Nanobody variants against a Kineococcus sigma24 family protein

The target is a DNA-directed RNA polymerase specialized sigma24 family protein from Kineococcus.

Target sequence: MSQGFEEFVVRRGPALQRLARGLVPDPADAADVVEEVLARALLGWRRIGDGADPVVQVDRMLVRESAARRRRMVRGRRPPAAVTVPPGAGNGPDDRDALFAAVRALPPAQRAAVALRHLDGLSDERIAAVLGTTPAAVRADADRGLAALRARVPSPS

Starting nanobody, numbered sequentially along the chain: EVQLVESGGGLVQPGGSLTLSCAASGSTSGIILFAWYRQAPGKKRELVAGILGKSITNYMDSVKGRFTISRDNAKNSVYLQMNSLRAEDTAVYYCTASTLDTRRLTSTKYWGQGTLVTVSS

Folding the sequences together gives this model.
């Protein structure tokens, strides 16, 4: 039996929700995407839970699902929102709506790197494993993305 | 906070059936996963069945085809239908619920107190 799945959900669920809010193009779908990803993880848990890094495996599933949803939106002739967060969106750190919207508006590589580093909290090595790239590329994309966010999101008081 | 109350345990003959019920109360809107565990005397607690969301289920191998987990969201309840019971199914059965609160971004696992199932001739 696949031990540890409930413990994984409790430990990782909040981070997965933050990650989905930054990556899923329609934030109203974020909770559904997390549930879908957890469902696939449950069905494959014997393999995933016994594998080298279940956190990386499940985060990869979430990134892939978010990208798939965004590709469907692009095929509908609506480009991903590349514009910055409008002034006054969101209500500070506790709700973080403005921050999540700003992350969703970043270019794709910057969005993924920033979300995994700052919404999920992974090391650059683990992010590179999630994205299939190098830690150096992750650092560059995250740094550029973070700079873009600082230009648009109010600083904490 | 979530409270879980199991019911439906008892003494049954091999080949018989029981339905376990687990009613959740309290702050139940965030429950994403219900599960049933069991623990026989002197053995490790083991996951018997889980249900994620409305309908995604997983079972331990020895109960597949005999046990069915189901969920009634309107009643905040989960059930375990146990058919073709065997002596090795004798255990205390525990209900769990795992929450994922999408507004607070928190998650917690809750346990019931357990209900005893005895399969004996």
């Amino acid at each position: 039996m696949s031990q540890g799945f409930e413990e994984f959900v409790v430990r990782r669920g909040p981070a997965l929700q933050r990650l989905a809010r930054g990556l899923v193009p329609d934030p109203a779908d974020a909770a559904d995407v997390v549930e879908e990803v957890l469902a696939r993880a449950l069905l494959g848990w014997r393999r995933i839970g016994d594998g080298a890094d279940p956190v990386v495996q499940v985060d990869r599933m979430l990134v892939r699902e978010s990208a798939a949803r965004r590709r469907r939106m692009v095929r509908g002739r609506r480009p991903p929102a590349a514009v910055t967060v409008p002034p006054g969106a969101g209500n500070g750190p506790d709700d973080r709506d403005a921050l999540f919207a700003a992350v969703r508006a970043l270019p794709p590589a910057q969005r993924a790197a920033v979300a995994l580093r700052h919404l999920d909290g992974l090391s650059d090595e683990r992010i590179a494993a999630v994205l299939g790239t190098t830690p150096a590329a992750v650092r560059a994309d995250a740094d550029r993305g973070l700079a873009a966010l600082r230009a648009r999101v109010p600083s904490p008081s | 906070e979530v409270q879980l109350v199991e019911s439906g345990g008892g003494l049954v003959q091999p080949g018989g059936s029981l339905t376990l019920s687990c009613a959740a109360s309290g702050s139940t809107s965030g429950i994403i996963l219900f599960a049933w565990y069991r623990q026989a005397p002197g053995k490790k607690r083991e996951l018997v069945a889980g249900i994620l969301g409305k309908s995604i289920t997983n079972y331990m191998d020895s109960v597949k085809g005999r046990f069915t987990i189901s969920r009634d969201n309107a009643k905040n309840s989960v059930y375990l239908q146990m058919n073709s019971l065997r002596a090795e199914d004798t255990a205390v059965y525990y209900c769990t619920a795992s929450t994922l609160d999408t507004r607070r971004l928190t998650s917690t696992k809750y346990w019931g107190q357990g209900t005893l199932v005895t399969v004996s001739s």

All structures and outcomes here come from comparing computed predictions, not from measurement.

1. Changing binder leucine 33 to asparagine, serine 98 to arginine and leucine 100 to threonine is predicted to hurt binding severely. In the starting design, Leu33 in CDR1 rests against target Phe5 and Glu6. In CDR3, Ser98 hydrogen-bonds to that glutamate and Leu100 lies along target Gly13, Pro14 and Gln17. The variant docks differently, with Arg98 forming salt bridges to target Asp32, Glu35 and Glu36, and Thr100 meeting target Leu43. The new charge pairs apparently cannot replace the original contacts.

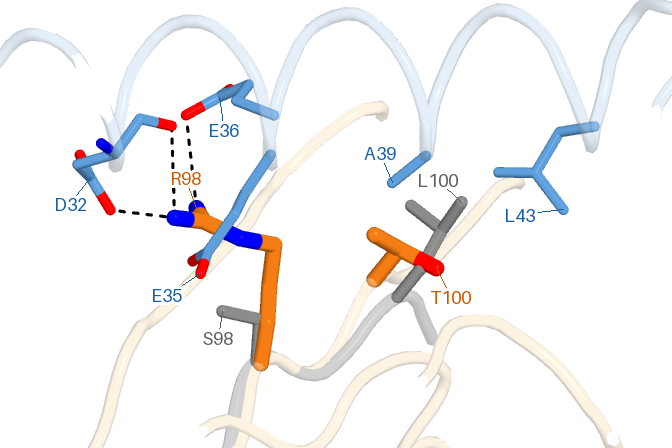
Serine 98 to arginine and leucine 100 to threonine near target Asp32, Glu35, Glu36 and Leu43, with the old binder laid onto the new pose, old side chains gray, new ones orange and target residues blue. The close-ups each come from a single predicted structure, whose polar contacts are dashed; the text follows the consensus of the predictions, so the two can differ.

2. Leucine 105 to lysine in CDR3 likely makes a far poorer binder than the starting design. Leu105 lies against target Gln17 and Arg18, whereas the variant cannot be placed reliably. A positive charge beside that arginine is a plausible cause.

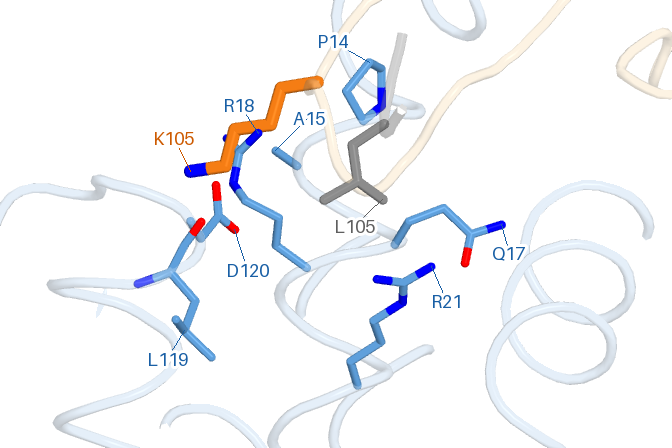
Leucine 105 to lysine, overlaid on the earlier pose near target Gln17, Arg18 and Arg21.

3. The model says that glycine 53 to tyrosine in CDR2 greatly weakens the interface. Gly53 only grazes target Glu35, and with tyrosine no dependable complex emerges. The ring may lack room, or the loop may need glycine's flexibility.

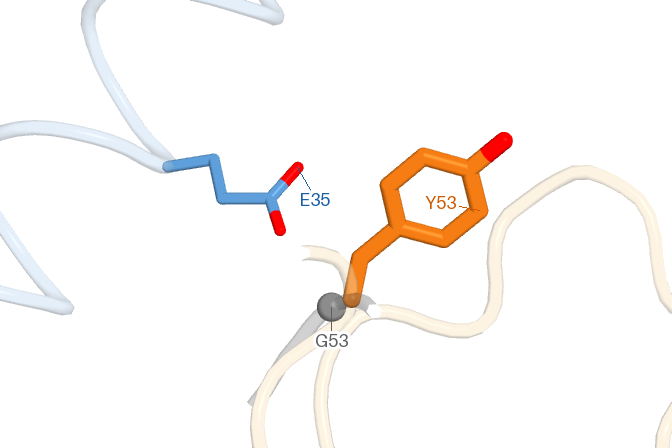
Glycine 53 to tyrosine beside target Glu35.

4. Consider binder threonine 57 to isoleucine, tyrosine 59 to leucine and leucine 100 to serine, which together sharply worsen predicted binding. The docking becomes uncertain. The two CDR2 residues have little contact to lose, so suspicion falls on the removal of Leu100 from target Gly13, Pro14 and Gln17, although its effect is not isolated.

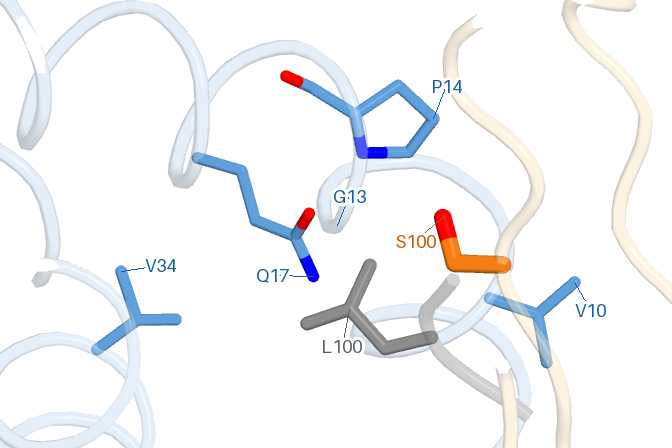
Leucine 100 to serine near target Gly13, Pro14 and Gln17.

5. A design with CDR3 arginine 103 to serine, leucine 105 to alanine and serine 107 to valine is set against the starting design, and its predicted binding is far inferior. No clear binding mode remains. Arg103 has only a marginal contact with target Arg21 to give up, but alanine may lose the leucine's packing against target Gln17 and Arg18, and valine may crowd target Val10 and Pro14.

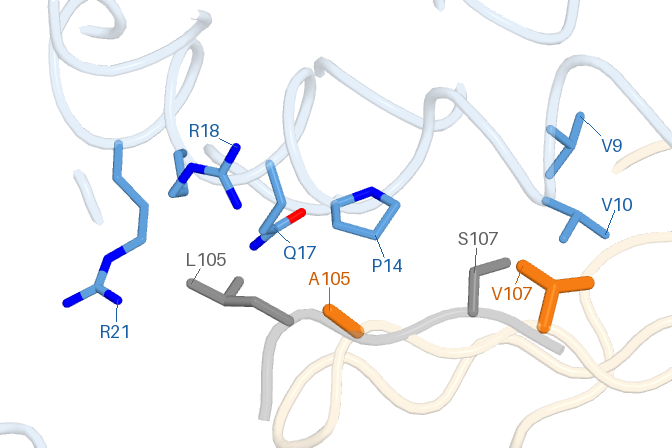
Serine 107 to valine and leucine 105 to alanine near target Val10, Pro14, Gln17 and Arg18.

6. After binder leucine 105 to phenylalanine, predicted binding is better than that of the starting design. The ring keeps the contacts with target Gln17 and Arg18 and adds target Pro14, Arg21 and Phe100. A flat aromatic face suits proline rings and arginine side chains, which probably outweighs a lost contact between binder Leu52 and target Phe5. This becomes the best design so far, and Phe105 is carried forward.

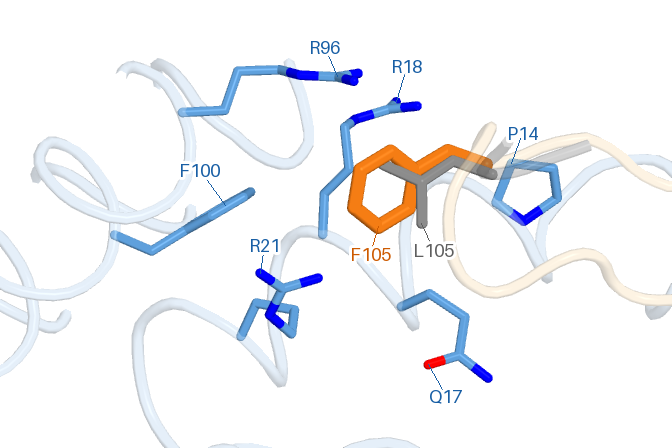
Leucine 105 to phenylalanine among target Pro14, Gln17, Arg18, Arg21 and Phe100.

7. Changing binder isoleucine 32 to lysine, leucine 52 to isoleucine and arginine 103 to aspartate is expected to hurt binding badly. Beforehand, Leu52 sits against target Leu38 and Ala39, Ile32 skims target Val9, Glu35 and Leu38, and Arg103 brushes target Arg96. Afterward, the binder's position is unresolved. Added charge and altered branching may both fit this largely nonpolar patch poorly.

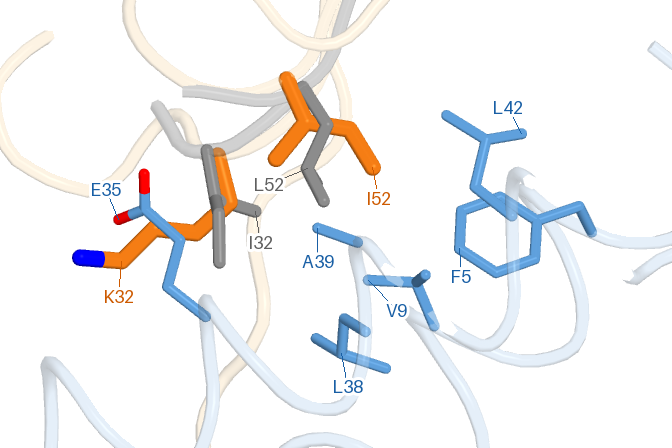
Leucine 52 to isoleucine and isoleucine 32 to lysine, overlaid on the earlier pose near target Val9, Glu35, Leu38 and Ala39.

8. Alanine 35 to arginine in CDR1 likely gives a much poorer binder than the best design so far. Ala35 just reaches target Met1 and Glu6. Arginine could in principle pair with the glutamate, yet the model finds no convincing arrangement, perhaps because the long side chain does not fit.

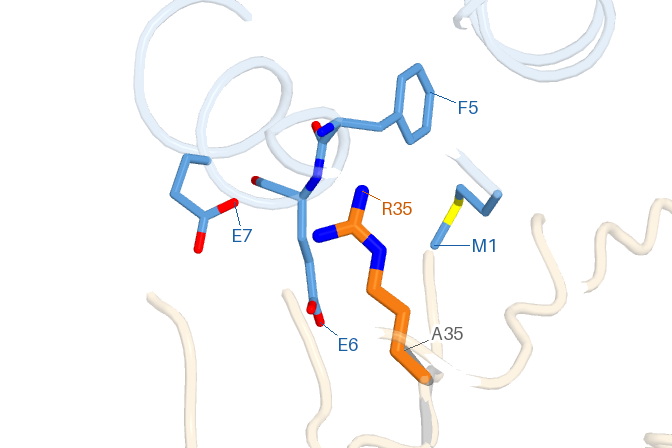
Alanine 35 to arginine, overlaid on the earlier pose near target Met1 and Glu6.

9. According to the model, binder asparagine 58 to phenylalanine, threonine 102 to serine and threonine 108 to valine greatly weaken the interface. Asn58 in CDR2 hydrogen-bonds to the backbone of target Met1 and Leu42, while Thr102 contacts target Gln17 and Thr108 grazes target Val10. Phenylalanine's ring cannot make those hydrogen bonds, which may help explain why the variant has no settled placement.

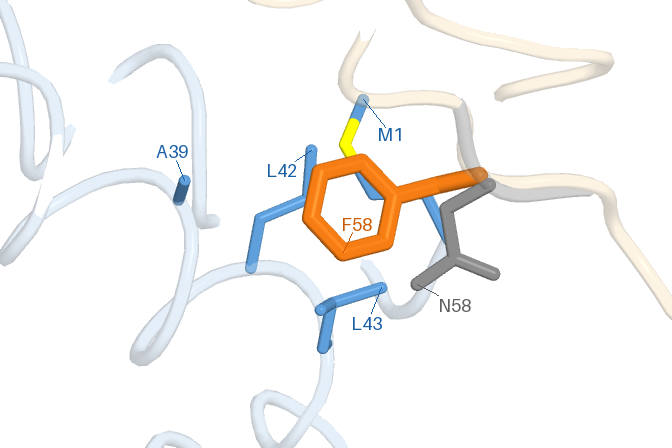
Asparagine 58 to phenylalanine, overlaid on the earlier pose near target Met1 and Leu42.

10. Consider binder asparagine 58 to phenylalanine, serine 98 to leucine and phenylalanine 105 to glycine, which make modelled binding far worse. They remove the side chains that hydrogen-bond to target Met1, Leu42 and Glu6, along with the entire ring at position 105. The predicted complex is unreliable, and the blame cannot be apportioned.

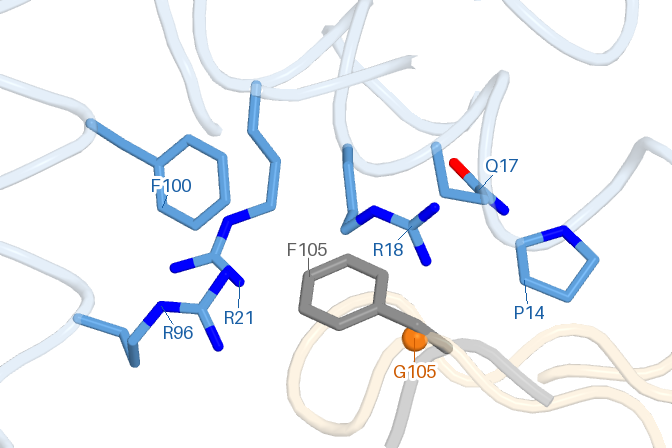
Phenylalanine 105 to glycine near target Pro14, Arg18, Arg21 and Phe100.

11. The serine 107 to alanine variant is set against the best design so far, and its predicted binding is about the same. Either binder side chain nestles against target Val10 and Pro14, suggesting that the hydroxyl contributes little. The mutation is not carried forward.

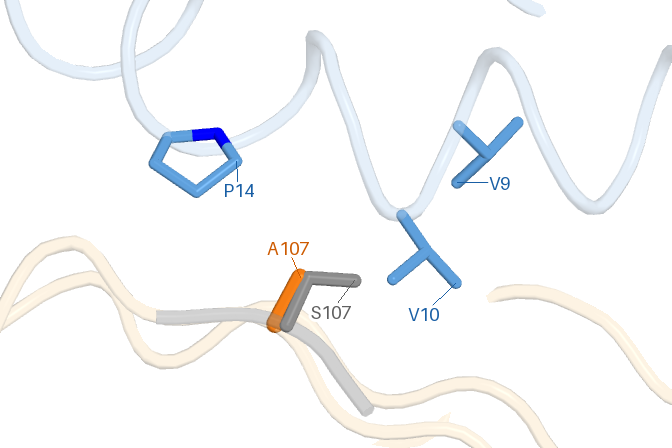
Serine 107 to alanine beside target Val10 and Pro14.

12. After binder tyrosine 59 to alanine, threonine 102 to asparagine and serine 107 to aspartate, computed binding is far worse than that of the best design so far. The original residues make a backbone hydrogen bond with target Met1 and touch target Gln17, Val10 and Pro14, whereas the variant docks ambiguously. Burying aspartate's charge against the nonpolar valine and proline is one likely cost.

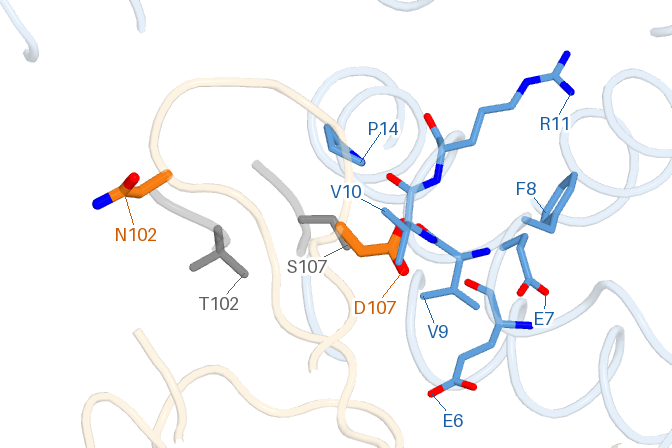
Threonine 102 to asparagine and serine 107 to aspartate, overlaid on the earlier pose with target Glu6, Glu7, Val10 and Pro14.

13. Changing binder leucine 100 to tyrosine is predicted to hurt binding greatly. Leucine fits against the target helix at Gly13, Pro14 and Gln17, where the glycine probably leaves a shallow hollow. Tyrosine may be too large for it, as the model no longer settles on a binding mode.

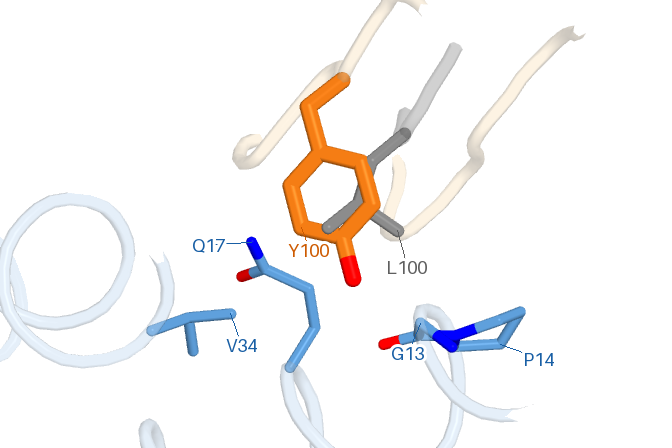
Leucine 100 to tyrosine near target Gly13, Pro14 and Gln17.

14. Serine 98 to valine, threonine 102 to serine and lysine 109 to arginine in CDR3 likely make a better binder than the best design so far. Val98 trades a hydrogen bond to target Glu6 for packing against target Glu6, Val9 and Val10. Arg109 keeps the salt bridge to target Glu6 and touches target Glu7 without the lysine's salt bridge there. Ser102 loosens the contact with target Gln17, and binder Leu52 regains target Phe5. Added nonpolar contact may explain the gain, though no mutation is tested alone. All three are carried forward with Phe105.

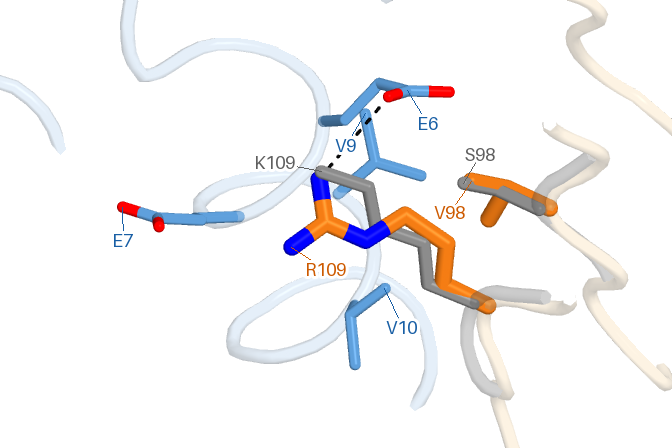
Lysine 109 to arginine and serine 98 to valine beside target Glu6, Glu7, Val9 and Val10.

15. The model says that binder leucine 52 to methionine, threonine 96 to asparagine and phenylalanine 105 to tyrosine weaken the interface. Met52 keeps the leucine's partners, while Tyr105 loses target Pro14 but reaches target Arg96 and hydrogen-bonds to target Arg21. Target Glu6 loses both its hydrogen bond from binder Thr96 and its salt bridge with binder Arg109. Those losses may outweigh new contacts from binder Leu33, Ala35 and Leu47.

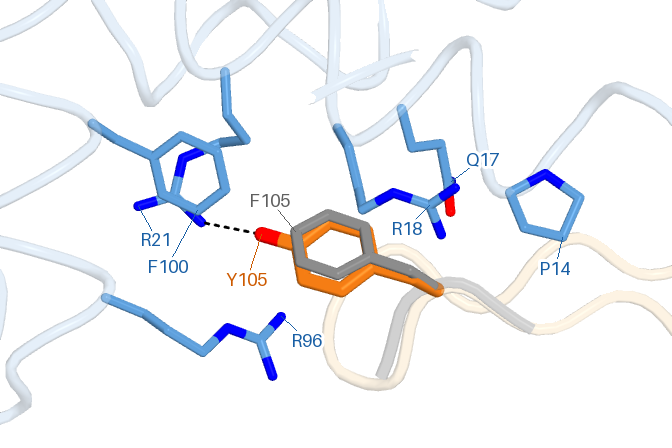
Phenylalanine 105 to tyrosine among target Pro14, Arg18, Arg21, Arg96 and Phe100.

16. Consider binder asparagine 58 to phenylalanine, phenylalanine 105 to glycine and serine 107 to alanine, which are expected to worsen binding drastically. The binder's placement is again doubtful. Since Ala107 alone is neutral in design 11, the likelier causes are the loss of the Phe105 ring and of the Asn58 side-chain hydrogen bond to target Met1.

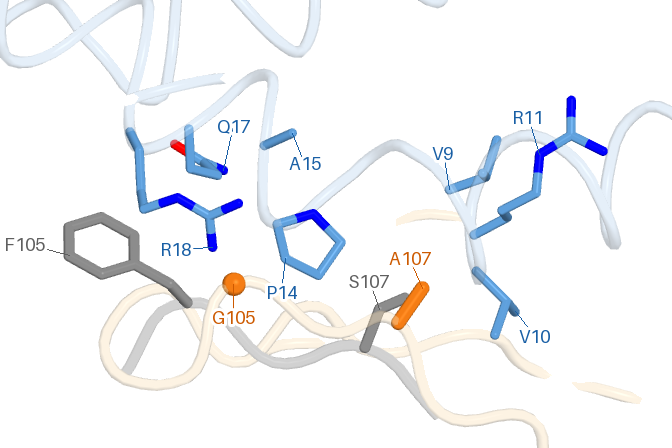
Phenylalanine 105 to glycine and serine 107 to alanine, overlaid on the earlier pose near target Val10, Pro14, Gln17 and Arg18.

17. A design with binder asparagine 58 to glycine, leucine 100 to isoleucine and arginine 109 to lysine is set against the best design so far, and its predicted binding is inferior. Gly58 loses the hydrogen bonds to target Met1, and Ile100 no longer reaches target Pro14. Lys109 preserves the salt bridge to target Glu6, so the other two mutations seem the likelier causes. New contacts from binder Leu33 and Ser107 to target Val9 and Val10 apparently do not compensate.

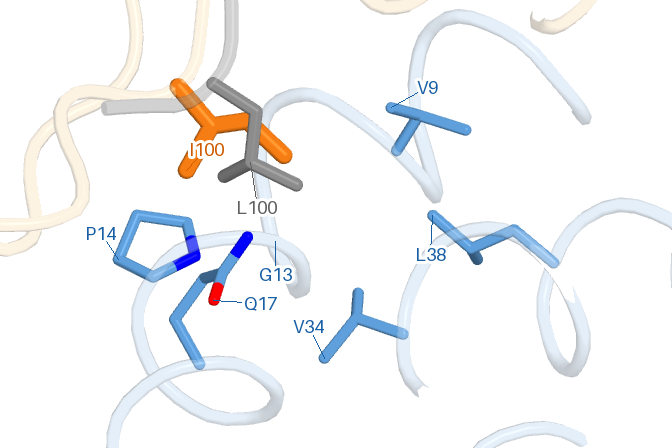
Leucine 100 to isoleucine near target Gly13, Pro14 and Gln17.

18. After binder serine 107 to tryptophan, modelled binding is far worse than that of the best design so far. Serine fits against target Val10 and Pro14, but tryptophan yields no trustworthy complex. A site that accepts serine or alanine probably has no room for an indole ring.

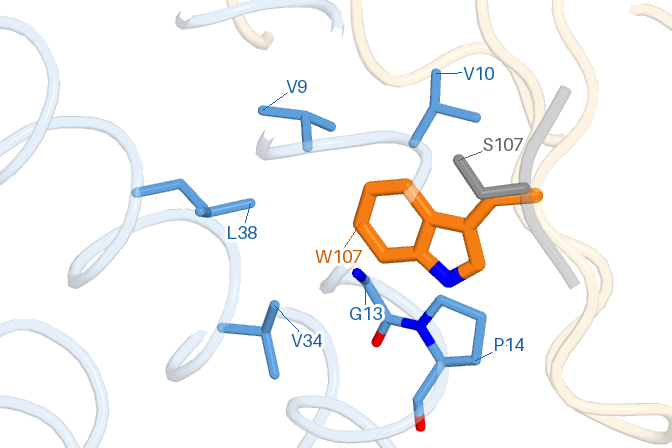
Serine 107 to tryptophan near target Val10, Gly13 and Pro14.

The best design overall is design 14, which carries serine 98 to valine, threonine 102 to serine, leucine 105 to phenylalanine and lysine 109 to arginine. Its interface is modelled with confidence, and it is predicted to bind far better than the starting design.

Final sequence: EVQLVESGGGLVQPGGSLTLSCAASGSTSGIILFAWYRQAPGKKRELVAGILGKSITNYMDSVKGRFTISRDNAKNSVYLQMNSLRAEDTAVYYCTAVTLDSRRFTSTRYWGQGTLVTVSS

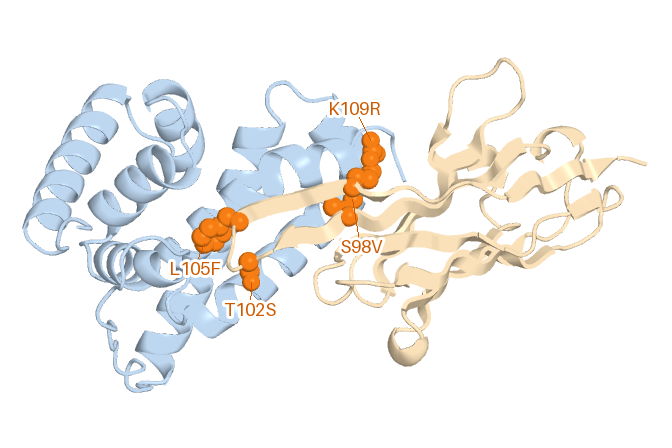
The whole final complex, with the target pale blue, the binder pale orange and the side chains that differ from the start as orange spheres.

The predictions favor a binder whose CDR3 follows the target's helical surface from Glu6 to Arg21. They prefer phenylalanine at binder position 105, leucine at 100 and a small residue, serine or alanine, at 107. Binder Val98, Ser102 and Arg109 are favored as a set. Target Glu6 is the polar center of the modelled interface, held by hydrogen bonds from binder Tyr37 and Thr96 and a positive side chain at 109. Alongside it, nonpolar binder Leu33, Leu52 and Ile56 cover target Phe5, Leu38, Ala39, Leu42 and Leu43, while binder Asn58 and Tyr59 hydrogen-bond to the backbone of target Met1 and binder Asp61 pairs with target Arg46.

The predictions argue most directly against lysine at binder position 105, tyrosine at 100, and bulky replacements for the small residues at 35, 53 and 107. Designs that replace binder Asn58 or Thr96, or put aspartate at 107, also fare poorly, although those mutations appear only in combination with others.